Our target is an archaeal Trm112p-like protein.

Target sequence: MMFRLMDLLACPICKSFPLKLLIFKKGESRKVGKPPKCEEYCGYDGKSVSELDRLHCDICAKVEIIDGMLICPSCGRWYPIEEEIPRMMPDEFREKDEELKFLKKHASAIPSEILMNGKPFHL

Starting minibinder: QIKILDAVVRRRDGDTYPVNLEFSEDEDGNPIVRRKPSDDLEAFEAVLEGLGIDLEDVTIEVEN

Co-folded model of the target and the binder:
């Protein structure tokens, strides 16, 4: 997943935009060519494009987000990023034991509010 | 190995669009992206851009 997706992704439940991003593991992108351009939200700087005096798209485009978490600031739901893929499934398709395993695996990197009170599952 | 993306994409019209993709390879290791016929094409292309995937570098298949 590149930071570009943060300009696109909304909460599947409450439709809030933008989402918050936590990165647990990153690598180098293999993509060649010009960096994609964000329209509203810069996921690299965590701000609206309109609030930025300069953009770092050349640096941004070199980063691959391997593992992480998306957080809806409106409803407190979280969504895992695993093996470069965001997983934003409805609650009824999420497996509790697998979701708790993800939280335990990354517990030191997750804010206590999400770890203890996050939706749909928490420790 | 098969990887599955589930996402909800916000477009400039203010509407949201589900995008559900499967990523695999053929026998020669060429990348395949499978999409649902119900996926919005513009949202699909935007997600591939956000993954750093050029349309010309993958084979696109439509599920039924």
């Amino acid at each position: 997943m590149m930071f570009r997706l943060m300009d696109l992704l909304a909460c599947p439940i409450c439709k809030s935009f933008p989402l918050k991003l936590l990165i647990f593991k990153k690598g180098e992108s293999r993509k060649v060519g010009k960096p994609p351009k964000c329209e509203e939200y810069c996921g690299y700087d965590g701000k609206s494009v309109s609030e930025l005096d300069r953009l770092h798209c050349d640096i941004c485009a070199k980063v691959e987000i391997i593992d992480g978490m998306l957080i809806c600031p409106s409803c407190g739901r979280w969504y895992p990023i695993e093996e470069e893929i965001p997983r934003m499934m409805p609650d009824e398709f999420r497996e509790k034991d697998e979701e708790l395993k993800f939280l335990k695996k990354h517990a030191s990197a997750i804010p206590s509010e999400i770890l203890m009170n996050g939706k749909p599952f928490h420790l | 190995q098969i990887k599955i993306l589930d996402a909800v994409v916000r477009r400039r019209d203010g509407d949201t669009y589900p995008v559900n993709l499967e990523f695999s390879e053929d026998e020669d290791g060429n990348p395949i992206v499978r999409r649902k016929p119900s996926d919005d094409l513009e949202a699909f292309e935007a997600v591939l851009e956000g993954l750093g995937i050029d349309l010309e570098d993958v084979t696109i298949e439509v599920e039924n």

All the structures and binding outcomes we discuss are computed, not measured.

## Design 1: R10K/L51M

We begin with binder R10, on the first strand, which shares a backbone hydrogen bond with target L8, rests against F17 and forms a salt bridge with E40. Binder L51, in the helix, contacts target M1 and L5.

In the R10K/L51M variant, the binder's predicted hold on the target is essentially unchanged. Lysine keeps the positive charge and all three contacts, while M51 settles against target I85. Our baseline, the best design so far, remains the starting sequence.

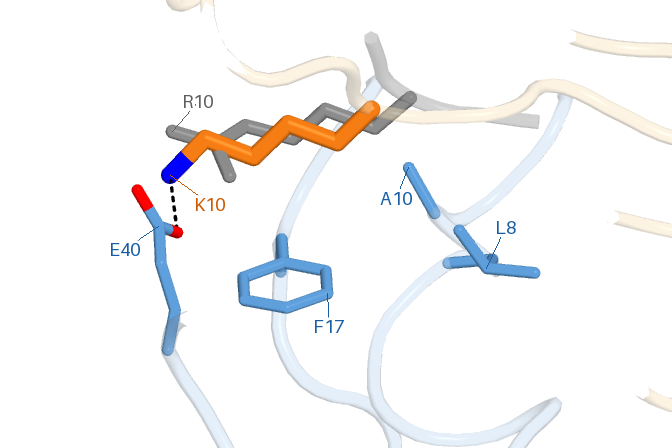
R10K with target L8, A10, F17 and E40; close-ups show the old side chain in gray, the new in orange and the target in blue. Dashes in these pictures mark polar contacts in a single prediction; the discussion ignores those that don't recur across predictions.

## Design 2: K3R/E25V

Binder K3, on the first strand, only grazes target E83 and I85. E25, on the second, has no lasting contact.

K3R/E25V improves predicted binding and becomes the baseline. R3 hydrogen-bonds to the backbone of target E83, while V25 stays out of the interface. Arginine's reach is a plausible explanation, though neither mutation is tested alone.

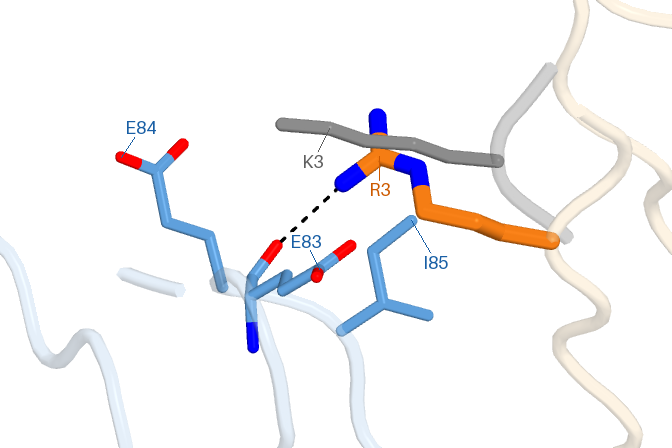
K3R beside target E83, E84 and I85.

## Design 3: A46M/G50W

In the binder's helix, A46 sits against target L8, and G50 makes a backbone hydrogen bond with target M2.

Binding-wise, the A46M/G50W variant is predicted to be severely impaired, and we drop it. No reliable placement emerges, so we have no new contacts to inspect. This helix face probably lies too close to the target for so much added bulk.

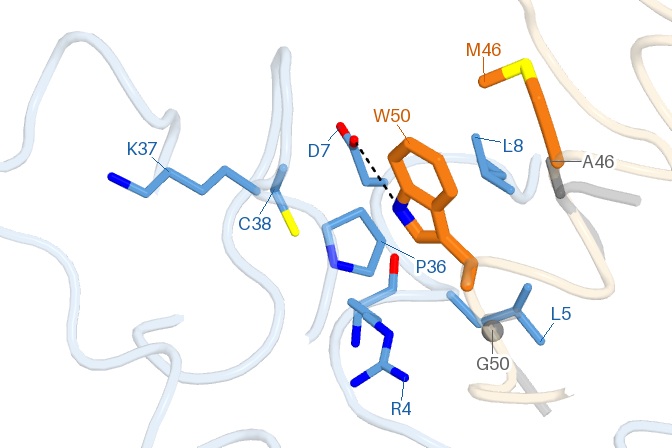
G50W and A46M near target R4, L5, L8 and P36.

## Design 4: E49Q/L51I

On the same helix, E49 forms a salt bridge with target R4 and touches P36. L51 lies against target M1 and L5.

The modelled hold of E49Q/L51I is weaker, so the baseline stands. Neutral Q49 merely brushes target M2 and K31, I51 meets target P86, and binder A46 loses target L8. Giving up the charge pair may loosen the helix, though the branched isoleucine could also contribute.

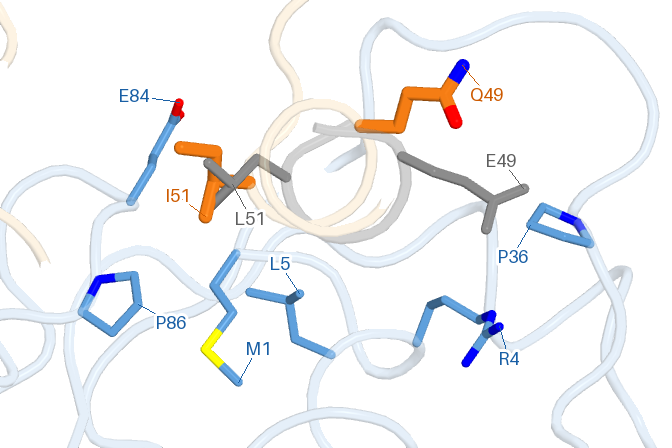
L51I and E49Q with target M1, R4, L5, P36 and P86.

## Design 5: A7L/F23P

Binder A7, on the first strand, lightly touches target L9 and M88. F23, on the second, rests on target I85.

A7L/F23P sharply weakens predicted binding and is set aside. L7 reaches target P86 and M88, but P23 holds nothing and the binder shifts: its backbone bond to target A10 passes from V8 to R10. Proline lacks the amide hydrogen used in strand pairing, so it may disturb the sheet, or the larger leucine may push the strand along.

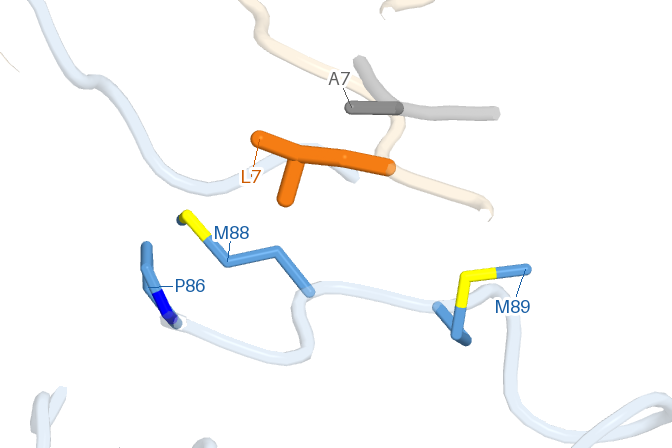
A7L near target P86, M88 and M89, with the old binder overlaid on the new pose.

## Design 6: T16I/A46R

Binder T16, on the second strand, contacts target K15, and helical A46 contacts target L8.

In the model, the T16I/A46R variant binds less well, and we keep the baseline. Both contacts survive, and R46 gains a salt bridge with target E39, but it also comes close to the positive target R4. Binder R10 picks up target D7, while binder V9 loses target L8. Charge repulsion and crowding may outweigh the new bonds.

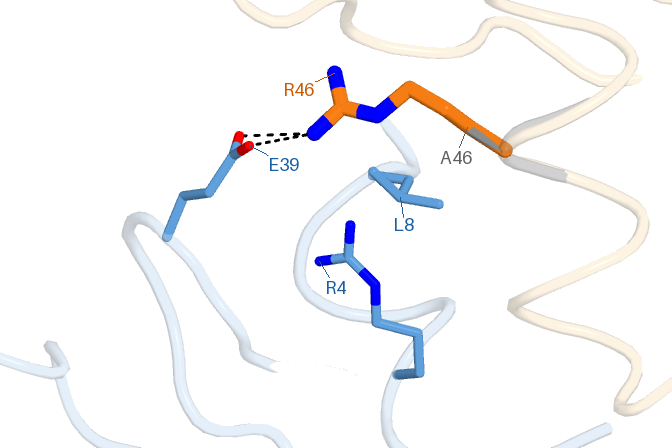
A46R among target R4, L8 and E39.

## Design 7: V8L/R12P

Binder V8, on the first strand, bonds to target A10 through its backbone and touches target P12 and K15. In the following loop, R12 now only skims target E39 and E40.

V8L/R12P has a stronger predicted hold and becomes our baseline. Binder L8 keeps valine's contacts, and the new proline lies against target E39, although binder L5 loses target I85. The contacts say little about why. Leucine may fit more snugly, or proline may steady the loop.

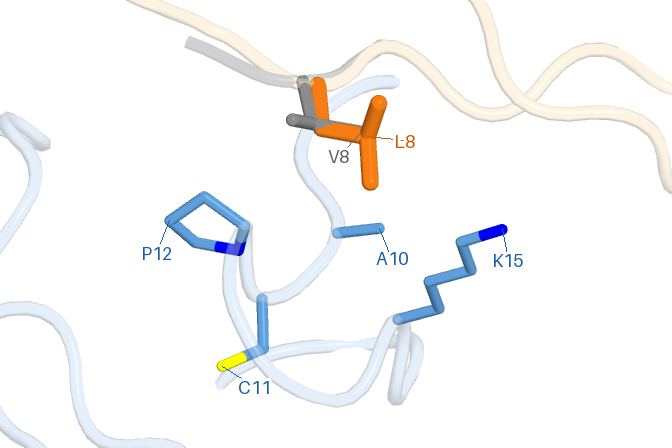
V8L beside target A10, C11, P12 and K15.

## Design 8: L5A/D39Q

Binder L5, on the first strand, leans on target P86. D39 sits in a loop with no persistent contact.

L5A/D39Q greatly weakens computed binding, so we discard it. Neither new residue holds the target. Binder L51 takes over target P86, but the helix loses target R4, L8 and P36. Leucine 5 may be a hydrophobic anchor that helps seat the whole binder.

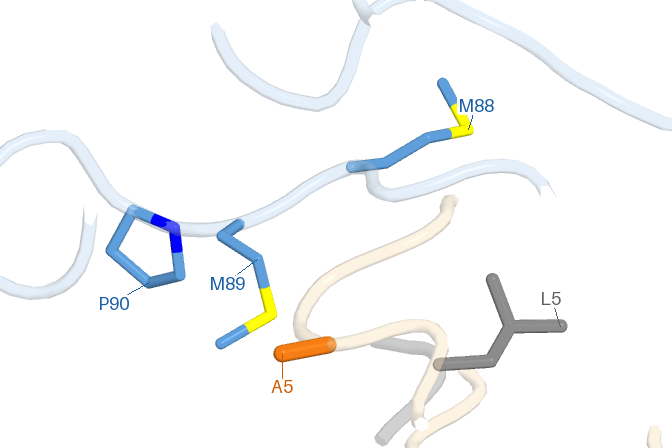
L5A near target M88, M89 and P90, with the old binder overlaid on the new pose.

## Design 9: D6V/A7V

Further along that strand, D6 has glancing contact with target M88, M89 and P90, and A7 with target L9.

Binding is predicted to be impaired in D6V/A7V, leaving the baseline in place. V7 now presses on target L9, but V6 hardly reaches M88. Binder R3 loses its bond to the target E83 backbone, and binder F23 and L51 lose I85. As with A7L, a larger residue at 7 may displace the strand.

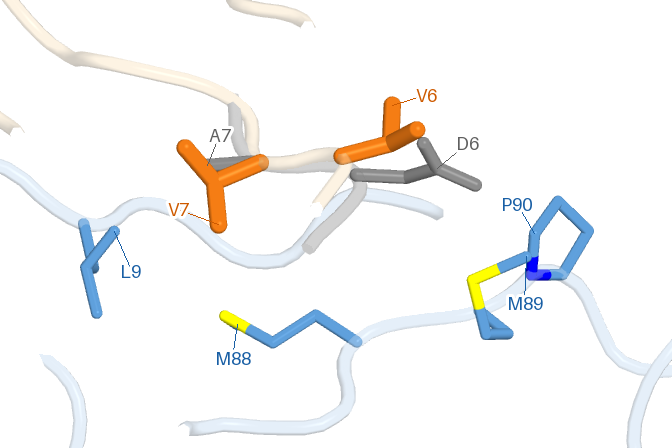
A7V and D6V with target L9, M88, M89 and P90.

## Design 10: R11P/G52I

Binder R11, late in the first strand, sits near the like-charged target R4. G52, in the loop after the helix, just grazes target M2 and K31.

The predicted hold of R11P/G52I is far weaker, and it goes no further. The model cannot place it confidently, so contacts offer no explanation. Consecutive prolines could distort the strand's end, and the loop may need glycine's flexibility.

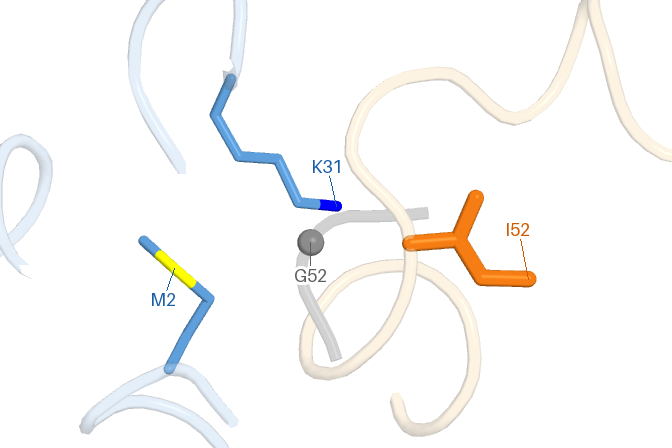
G52I near target M2 and K31.

## Design 11: L5A/L8Y

Back on the first strand, binder L5 contacts target P86. Binder L8 bonds to the target A10 backbone and touches target P12 and K15.

L5A/L8Y strongly weakens predicted binding and is not kept. Y8 preserves leucine's contacts and adds packing on target A10, but A5 scarcely reaches P86, and the helix again loses target R4 and L8. The repeated pattern points toward L5A, without clearing tyrosine.

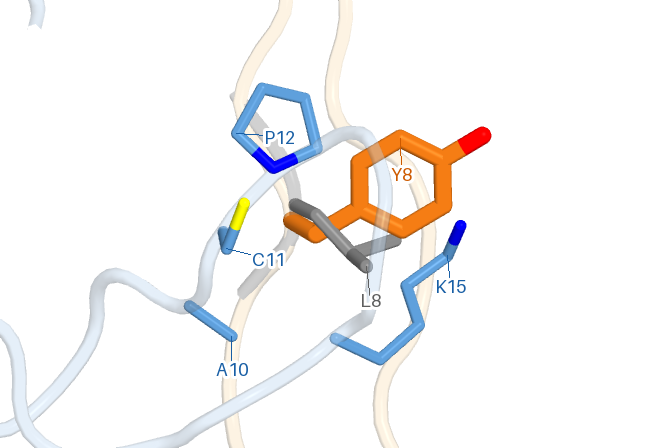
L8Y beside target A10, C11, P12 and K15.

## Design 12: L5I/A46F

Here we change binder L5, the strand's contact with target P86, and A46, the helix's contact with target L8.

The L5I/A46F variant is impaired in predicted binding, so the baseline holds. F46 still meets target L8, but I5 leaves P86 and only skims target M88, M89 and P90. Binder R3 loses its bond to the target E83 backbone. Leucine's shape may matter as well as its hydrophobicity, though phenylalanine's bulk is another suspect.

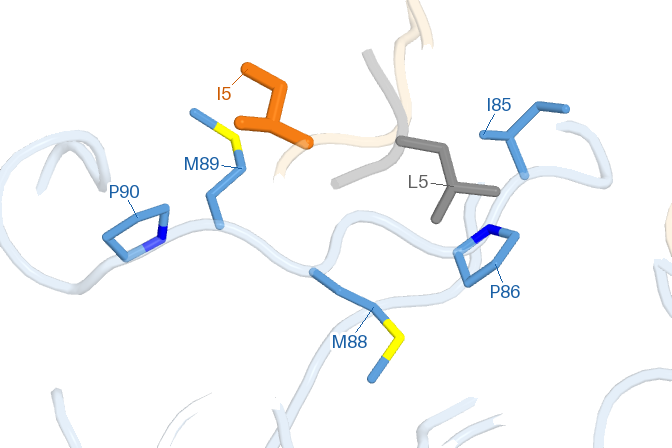
L5I with target I85, P86, M88, M89 and P90.

## Design 13: R3I/L5Q

On the first strand, binder R3 holds target E83 through a hydrogen bond to its backbone and a salt bridge. Binder L5 rests on target P86.

R3I/L5Q has a much weaker modelled hold, and we leave it behind. I3 has only faint contacts, with target R87 and M89. Q5 bonds to the target M88 backbone and touches P90 and F93, while binder I4 takes over I85 and P86. Binder E49 loses target R4 and P36. The strand appears to slip without its charged and hydrophobic anchors.

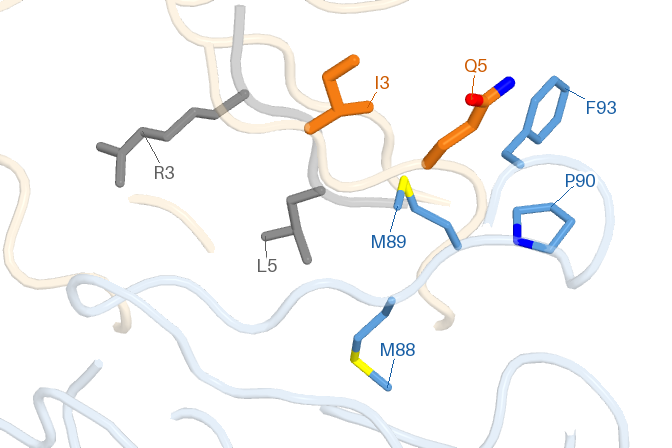
L5Q and R3I near target M88, M89, P90 and F93, with the old binder overlaid on the new pose.

## Design 14: R3T/L8I

Again we change R3, the partner of target E83, now with binder L8, which meets target A10, P12 and K15.

R3T/L8I weakens predicted binding and is not carried forward. T3 touches target I85 but loses both links to E83, and I8 keeps target A10 and P12 but loses K15. Even a new backbone bond from binder D6 to target M88 does not compensate. Threonine is probably too short, as well as uncharged, to replace arginine.

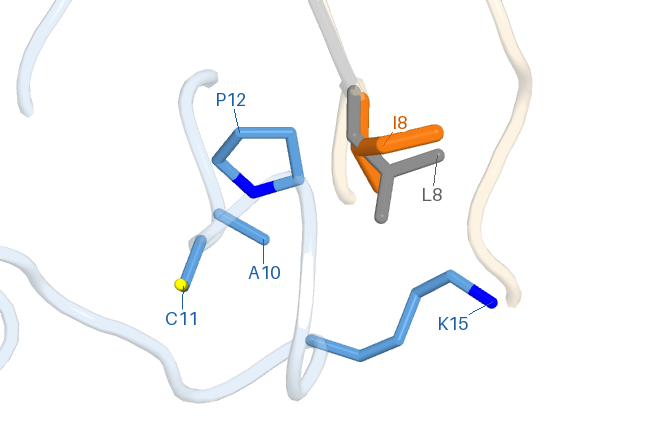
L8I beside target A10, C11, P12 and K15.

## Design 15: D6V/F23I

Binder D6, on the first strand, loosely borders target M88, M89 and P90. F23, on the second, contacts target I85.

Binding-wise, D6V/F23I is predicted to be improved, and it becomes the baseline. V6 makes a backbone bond with target M88 and nestles against M88 and M89. I23 keeps target I85, joined by binder R3 and L5, and R3's salt bridge moves to target E84. Valine favors strands and should suit methionine neighbors better than aspartate. Yet D6V fared worse alongside A7V, so its partner mutation matters.

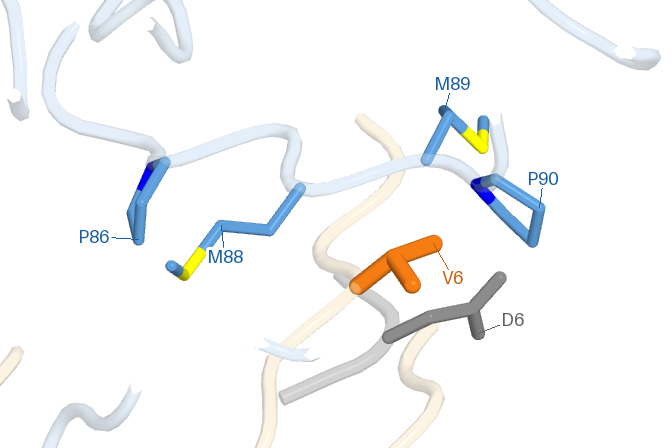
D6V with target P86, M88, M89 and P90.

## Design 16: L5F/G52T

Binder L5 now rests on both target I85 and P86, while the loop residue G52 brushes target M2 and K31.

With L5F/G52T, the predicted hold is far weaker, and the baseline stays. F5 keeps both contacts, and T52 touches target K31 and hydrogen-bonds to E64. But binder V6 loses its bond and packing with target M88. The ring may pry the strand away, or replacing glycine may strain the loop.

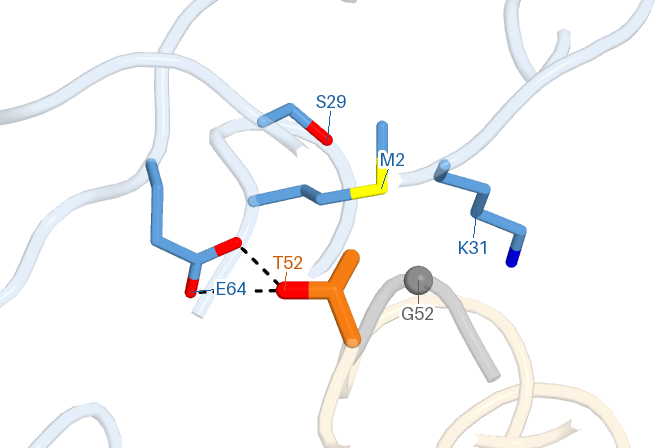
G52T near target M2, S29, K31 and E64.

## What this target wants

The best design is design 15, which carries K3R/D6V/V8L/R12P/F23I/E25V. Its modelled interface is confident, and its predicted binding is far better than the starting binder's.

Final sequence: QIRILVALVRRPDGDTYPVNLEISVDEDGNPIVRRKPSDDLEAFEAVLEGLGIDLEDVTIEVEN

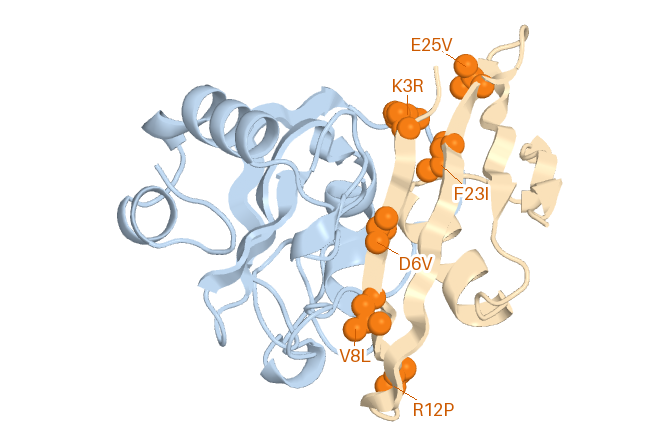
The final complex, with the target in pale blue, the binder in pale orange and the side chains changed from the start as orange spheres.

Since mutations always come in pairs, preferences at single positions are inferences. The predictions favor a first strand whose positions 6, 8 and 10 make backbone bonds to target M88, A10 and L8. They favor arginine at 3 for target E83 and E84, and a positive residue at 10 for target E40. Hydrophobic side chains of moderate size supply the packing: leucine at 5 on target I85 and P86, valine at 6 on the methionines, leucine at 8 on target P12, and isoleucine at 23 and leucine at 51 on I85. Proline suits binder loop position 12, beside target E39.

Around the helix, they favor small residues at 46, 50 and 52, and negative charge at 49, facing target R4. The binder's unmutated D54 pairs with target K31.

They argue against replacing binder L5 or R3, enlarging A7, crowding the helix face, adding positive charge near target R4, or putting proline in the strands. Throughout, new contacts rarely seem to repay the loss of those that seat the strand and helix.